User: The target is a bacterial ABM domain-containing protein: MIIVLATVESTTEDINNLHQAIVDMQTATIETEPGNISYTFTTEIANPSTMHIVEKWQSMDALKEHFTTPHMAAFQKAMAGYPPKSMDVKLYEVAQELPFPEM

The starting design is an 86-residue minibinder: MSLEELFREAARKMSPEQLDGIGAVFEAHVARAERGESSGSYMLALFGEQIRPFAERFSELSPEEQVRMARRAAEIARERLRELRQ

Computed backbone of the complex, before any changes:
Amino acid sequence: MIIVLATVESTTEDINNLHQAIVDMQTATIETEPGNISYTFTTEIANPSTMHIVEKWQSMDALKEHFTTPHMAAFQKAMAGYPPKSMDVKLYEVAQELPFPEM
Amino acid sequence: MSLEELFREAARKMSPEQLDGIGAVFEAHVARAERGESSGSYMLALFGEQIRPFAERFSELSPEEQVRMARRAAEIARERLRELRQ
Repeated sequence: MIIVLATVESTTEDINNLHQAIVDMQTATIETEPGNISYTFTTEIANPSTMHIVEKWQSMDALKEHFTTPHMAAFQKAMAGYPPKSMDVKLYEVAQELPFPEM
Repeated sequence: MSLEELFREAARKMSPEQLDGIGAVFEAHVARAERGESSGSYMLALFGEQIRPFAERFSELSPEEQVRMARRAAEIARERLRELRQ
């Protein structure tokens, strides 16, 4: 299982302008990519100009296929119109899911 | 290998959808620079592992060099896209 954590610094105005493109990207990923486990765009409650994107993928191959999709290309075009100030993307391969600690 | 050749090699492995998306991102970088707007170092993080060697070197370029390379990369992406659609 692959986890993707992206941190995006933008503006509330640009995030608002991207709203529908974000919803479309999220919806298409979840509904059409069987290798996707979860795919969520969020904003920070205290700092709504900062987005955190949290993704879970079954494999690296599934994530590679994600970059070839028509909805990825459409999202990339939308982002080009409202580019963020910065974006940091980290990938993690999950060794194991740990149980909640016993009390 | 030159930075342009790194991108060309990556572009050979891209689908038409990938080429269309990355072409648009580089074209936007150039258009923003021509308007006197800053461009972030973030743009290539969206395009996956196959362009990482290019993206890393691109991020180290001066702003002027980034504009020249972005223009060239956009041309390469659009040329490759036309080749695949013929």

How does it sit on the target?

Reply: The prediction finds no reliable placement for this largely helical binder, so it has no contacts to describe. All structures and outcomes here are computed, with no binding measurements behind them.

User: What does E17W/F47E do to the binder?

Reply: This mutant ranks lower than the starting design. It trades a charge for an aromatic ring in helix 2 and does the reverse in helix 3. Neither version docks reliably, so contacts cannot explain the drop.

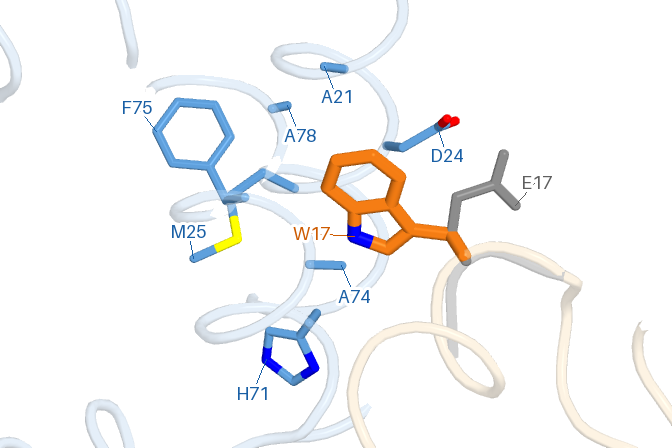
E17W near target M25, H71 and F75, with the old binder laid onto the new pose, the old side chain gray, the new one orange and target residues blue. Each close-up shows one of several predicted models, with close polar atoms joined by dashes; the text counts only contacts that most of the models share.

User: What about E17D/L46F?

Reply: The pair is predicted to be harmless, ranking about level with the start. One acid gets shorter and a helix 3 leucine becomes aromatic, but the placement remains uncertain. Neither substitution is kept.

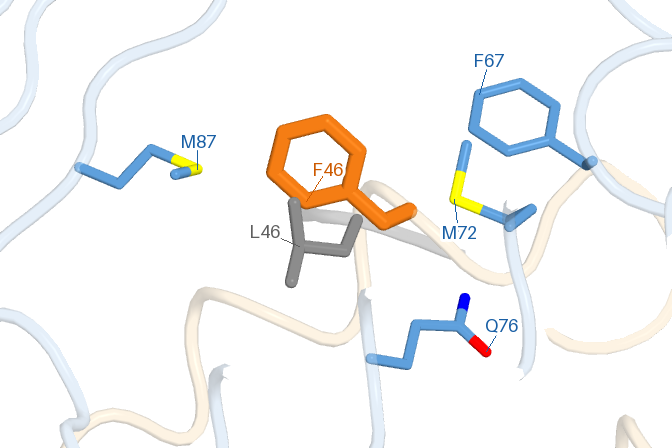
L46F with target F67, M72, Q76 and M87.

User: And A24V, in helix 2?

Reply: The predicted effect is negative. Valine is bulkier than alanine and less suited to a helix, which might matter, but there is no dependable interface against which to judge it.

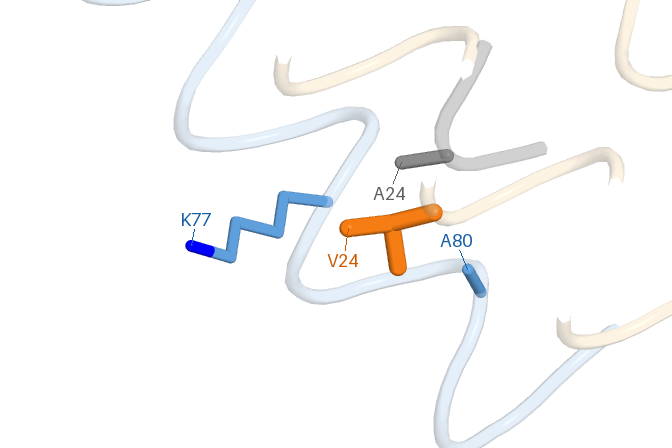
A24V with target K77 and A80.

User: How does D20L fare?

Reply: It ranks lower than the start. A negative charge on helix 2 gives way to a hydrophobic side chain, and with the binder still unplaced, no particular contact accounts for the loss.

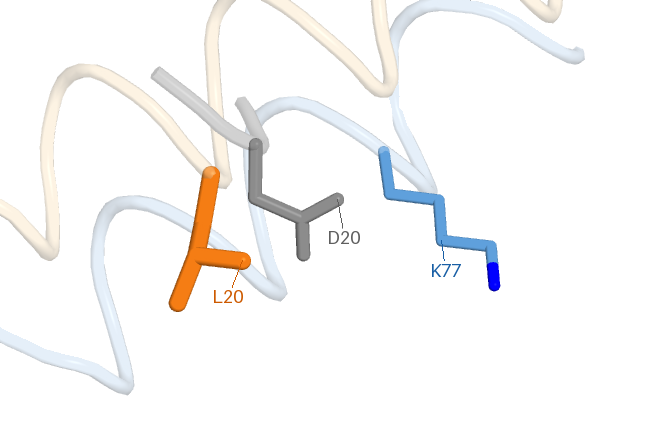
D20L with target K77.

User: What happens with L46M?

Reply: The ranking hardly moves. Methionine is a more flexible hydrophobic residue of similar size, and it leaves the docking just as uncertain. The binder keeps L46.

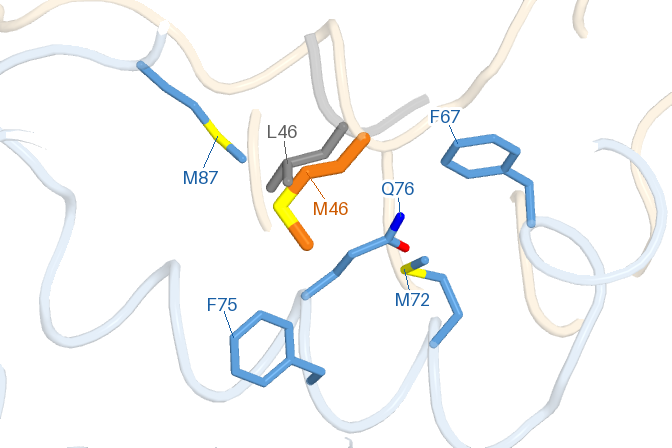
L46M with target F67, M72, F75, Q76 and M87.

User: And A73L, in the binder's helix 5?

Reply: It is predicted to be neutral. The larger side chain brings no settled binding mode, and the starting sequence remains the best design so far.

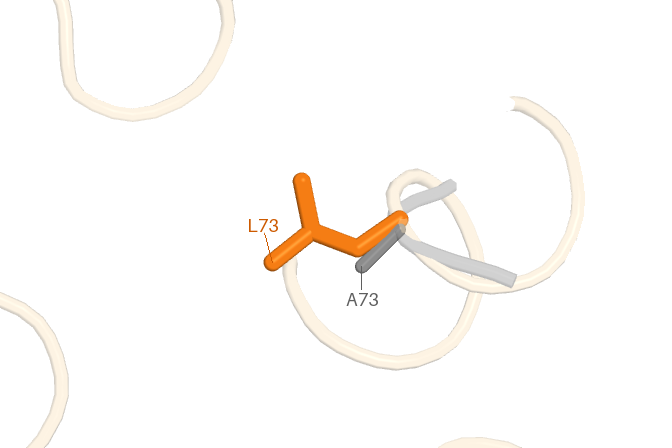
A73L, with no target residue close enough to be drawn.

User: What does D20N/V25A do?

Reply: The combination is predicted to be harmful. It removes a charge and trims a hydrophobic side chain, both in helix 2. Without a trustworthy pose, the cause is unclear.

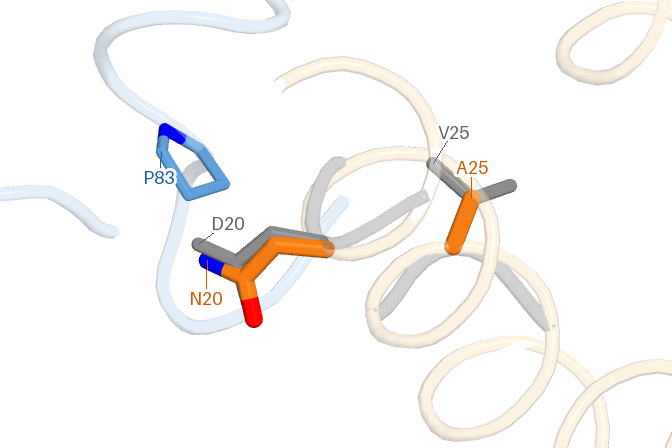
D20N/V25A with target P83, the old binder laid onto the new pose.

User: What about G21A?

Reply: The modelled interaction gets much stronger, and this becomes the best design so far. The previously unplaced binder now has a defined pose, with its A21 nestled against target A73, Q76 and K77. Alanine favors a helix more than glycine does, so it plausibly steadies helix 2 while its methyl group fills a small space against the target's helix.

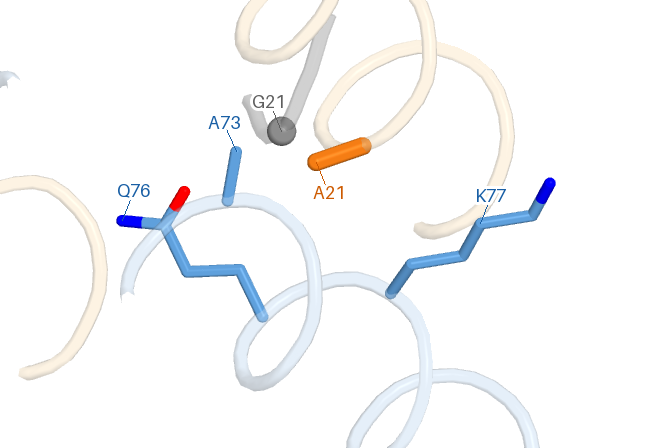
G21A with target A73, Q76 and K77.

User: With A21 in place, how does E17G/Y42E/G48F do?

Reply: It ranks lower and is dropped. Binder position 17 only grazes target A73 either way. In the binder's loops, Y42 rests against target P83 and P84, whereas E42 merely brushes K85, and F48 leans on Q76 where glycine only skimmed F67. The pose shifts, separating binder A21 from target A73 and costing binder L46 its packing and backbone hydrogen bond with target Q76. Those losses probably outweigh the new contact, though no single substitution can be blamed.

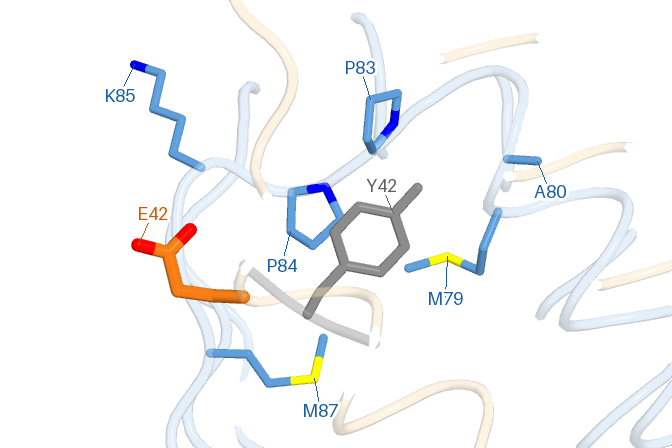
Y42E with target M79, P83, P84, K85 and M87.

User: And A24V/M43Q?

Reply: The predicted effect is positive, and both are carried forward. Binder A24 only skims target K77 and A80, but valine settles against K77, whose long side chain offers a nonpolar surface. In helix 3, Q43 meets target M87, while methionine had no consistent partner. Binder S41 gains a backbone-to-backbone hydrogen bond with target P84 and contact with S86. Binder L46 reaches target F67 but loses its hydrogen bond to Q76.

A24V alone ranked lower in the starting design, so either its value depends on the surrounding sequence or M43Q supplies the gain.

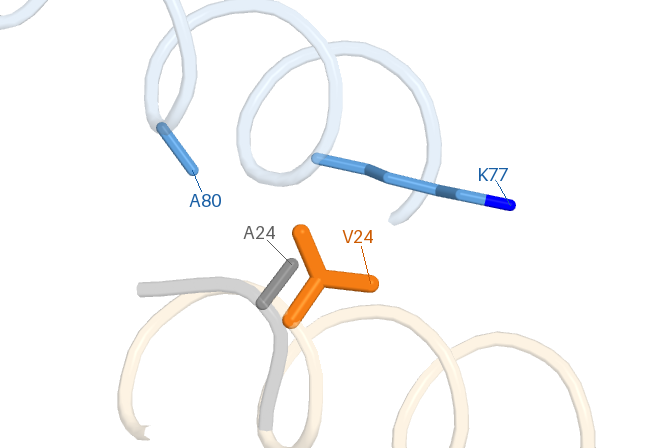
A24V with target K77 and A80.

User: What does D20P/Q43R do?

Reply: The modelled interaction gets far weaker, and the binder loses its defined placement. In the best design so far, D20 lies against target K77 and forms a salt bridge with it, while Q43 touches target M87. Proline removes the charge and tends to disrupt helices, and arginine puts a long, charged group near a hydrophobic residue. Either could be responsible.

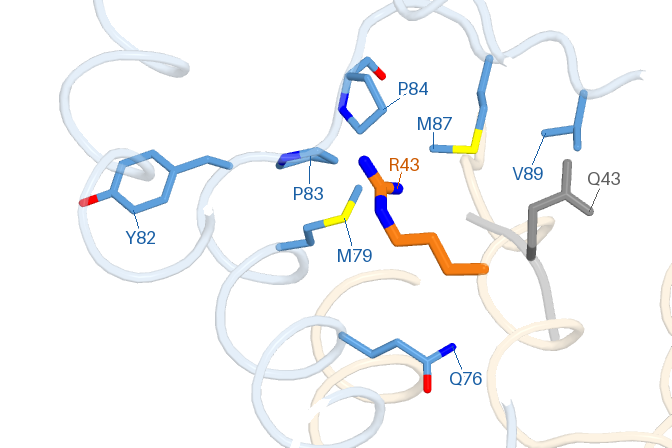
Q43R laid onto the earlier design's pose, with target Q76, M79, P84 and M87.

User: How about D20A/S41D?

Reply: This mutant ranks far lower, with no reliable docking. Alanine cannot keep the salt bridge to target K77. Aspartate adds a charge to the binder loop where S41 fits against target P84 and S86, and might disturb the backbone hydrogen bond to P84. Losing the acid is common to this mutant and the previous one, which suggests it matters but does not isolate it.

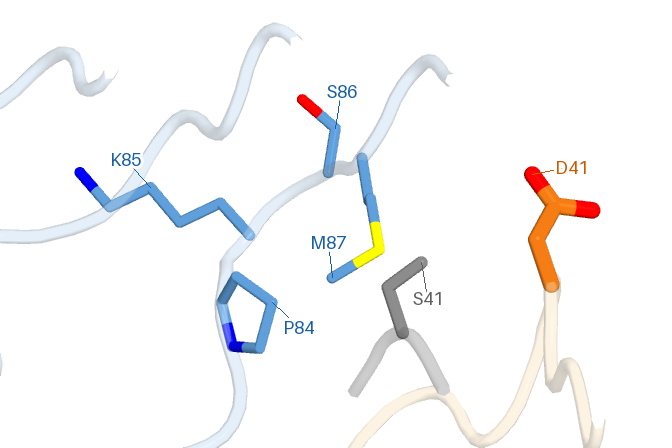
S41D laid onto the earlier design's pose, with target P84, K85, S86 and M87.

User: And S39V/A45L?

Reply: The pair is predicted to be helpful and joins the best design so far. The contacts do not show why: binder loop position 39 only grazes target P83 before and after, as position 45 in helix 3 does with target F67. Both side chains become more hydrophobic, which might support the binder's own packing.

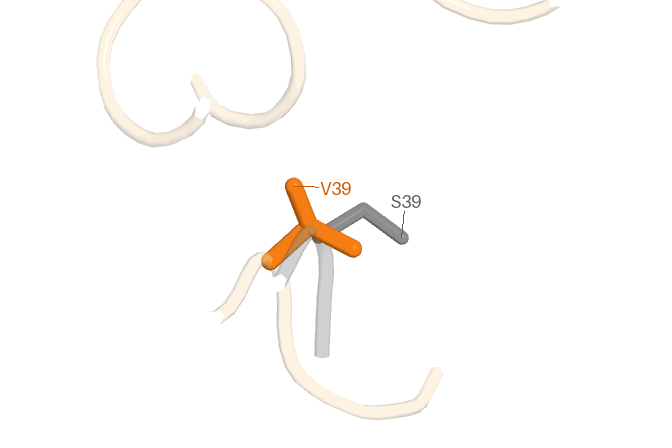
S39V, with no target residue close enough to be drawn.

User: What happens with G40F/L45I/F47Y?

Reply: The predicted effect is negative, so none is kept. Binder F40 lies against target P83 and P84, which glycine only brushed. I45 stays marginal, near target F67 and V89, and Y47 adds a hydrogen bond to the existing packing against target Q76. Binder Y42, Q43 and L46 also gain interactions with target M87, M79 and Q76, respectively.

However, binder S41 loses its hydrogen bond to target P84 and its contact with S86. The loop's fit may matter more than the added contacts.

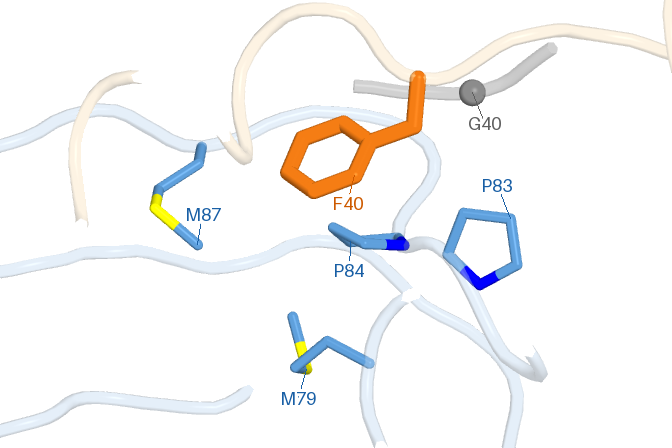
G40F with target M79, P83, P84 and M87.

User: What about A21Y/R32Y?

Reply: It is predicted to be very harmful, leaving the binder without a dependable pose. Both sites are in helix 2, where A21 tucks against target A73 and K77 and R32 rests on target P83. Tyrosine is probably too large for the space alanine occupies, although the change at position 32 may contribute.

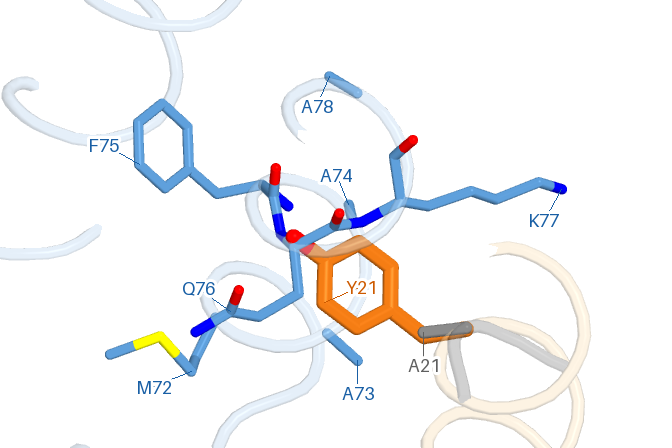
A21Y laid onto the earlier design's pose, with target A73, Q76, K77 and their neighbors.

User: How does F26L fare?

Reply: It ranks far lower, although neither side chain at this helix 2 position consistently touches the target. The pose shifts. Binder Y42 gains contact with target M87 and binder L46 a backbone hydrogen bond to target Q76, while binder S41 again loses its hold on target P84 and S86. The phenylalanine presumably supports the binder's fold, keeping its contact surfaces aligned.

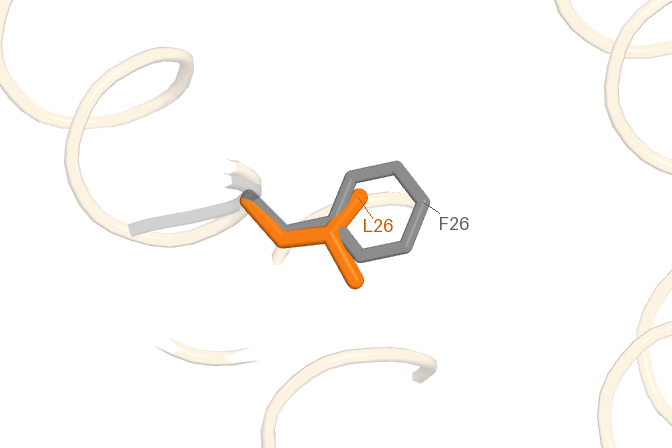
F26L, with no target residue close enough to be drawn.

User: And Y42G/I51L/P53A?

Reply: The modelled interaction gets stronger, and all three are kept. Binder Y42 has no persistent target contact by this stage, and glycine just brushes M87. Positions 51 and 53, in helix 4, have none before or after. Elsewhere, binder Q43 gains contact with target P84, L45 with M87 and L46 with F75. Packing is lost between binder D20 and target K77, S41 and S86, and L46 and F67. A more flexible loop or a more regular helix 4 might let helix 3 seat better, but the substitutions share the credit.

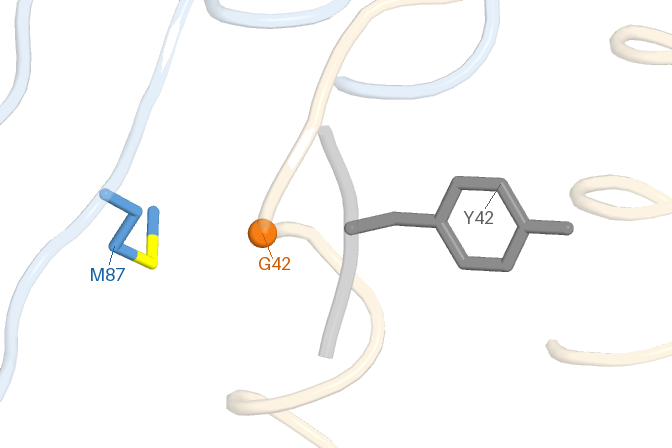
Y42G with target M87.

User: Which design comes out best overall?

Reply: That last mutant, G21A/A24V/S39V/Y42G/M43Q/A45L/I51L/P53A relative to the start, ranks far higher than the starting design and has a confidently predicted interface. Its sequence is: MSLEELFREAARKMSPEQLDAIGVVFEAHVARAERGESVGSGQLLLFGEQLRAFAERFSELSPEEQVRMARRAAEIARERLRELRQ

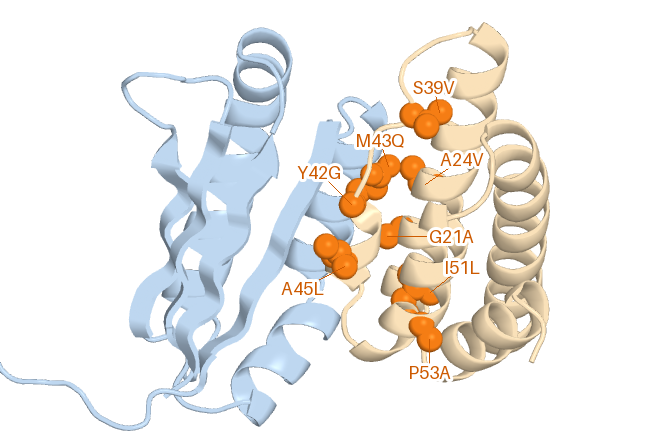
The whole final complex, with the target pale blue, the binder pale orange and side chains that differ from the start as orange spheres.

User: What does this target want from a binder?

Reply: The predictions favor a close fit along the target's helical stretch from F67 to A80 and the loop and strand that follow.

On binder helix 2, they favor a small side chain at 21, with alanine against target A73 and K77 giving the clearest single gain. An acid at 20 pairs with target K77, and compact nonpolar V24 and A28 cover target K77 and A80. At either end, binder Q18 hydrogen bonds to the backbone of target F67, and binder R32 rests on target P83.

On helix 3, they favor hydrophobic side chains. Binder L46 contacts target F75, Q76, M79 and M87 and makes a backbone hydrogen bond to Q76, flanked by L45 on target M87 and F47 on target Q76. Neutral Q43 lies against target P84, and small S41, in the preceding loop, bonds to that proline backbone to backbone.

The predictions argue against shrinking binder F26, even though it makes no lasting target contact. With less certainty, since these changes came in combinations, they also disfavor bulk at 21, losing the acid at 20, charges at 41 or 43, and extra contacts that come at the cost of the bond between binder S41 and target P84.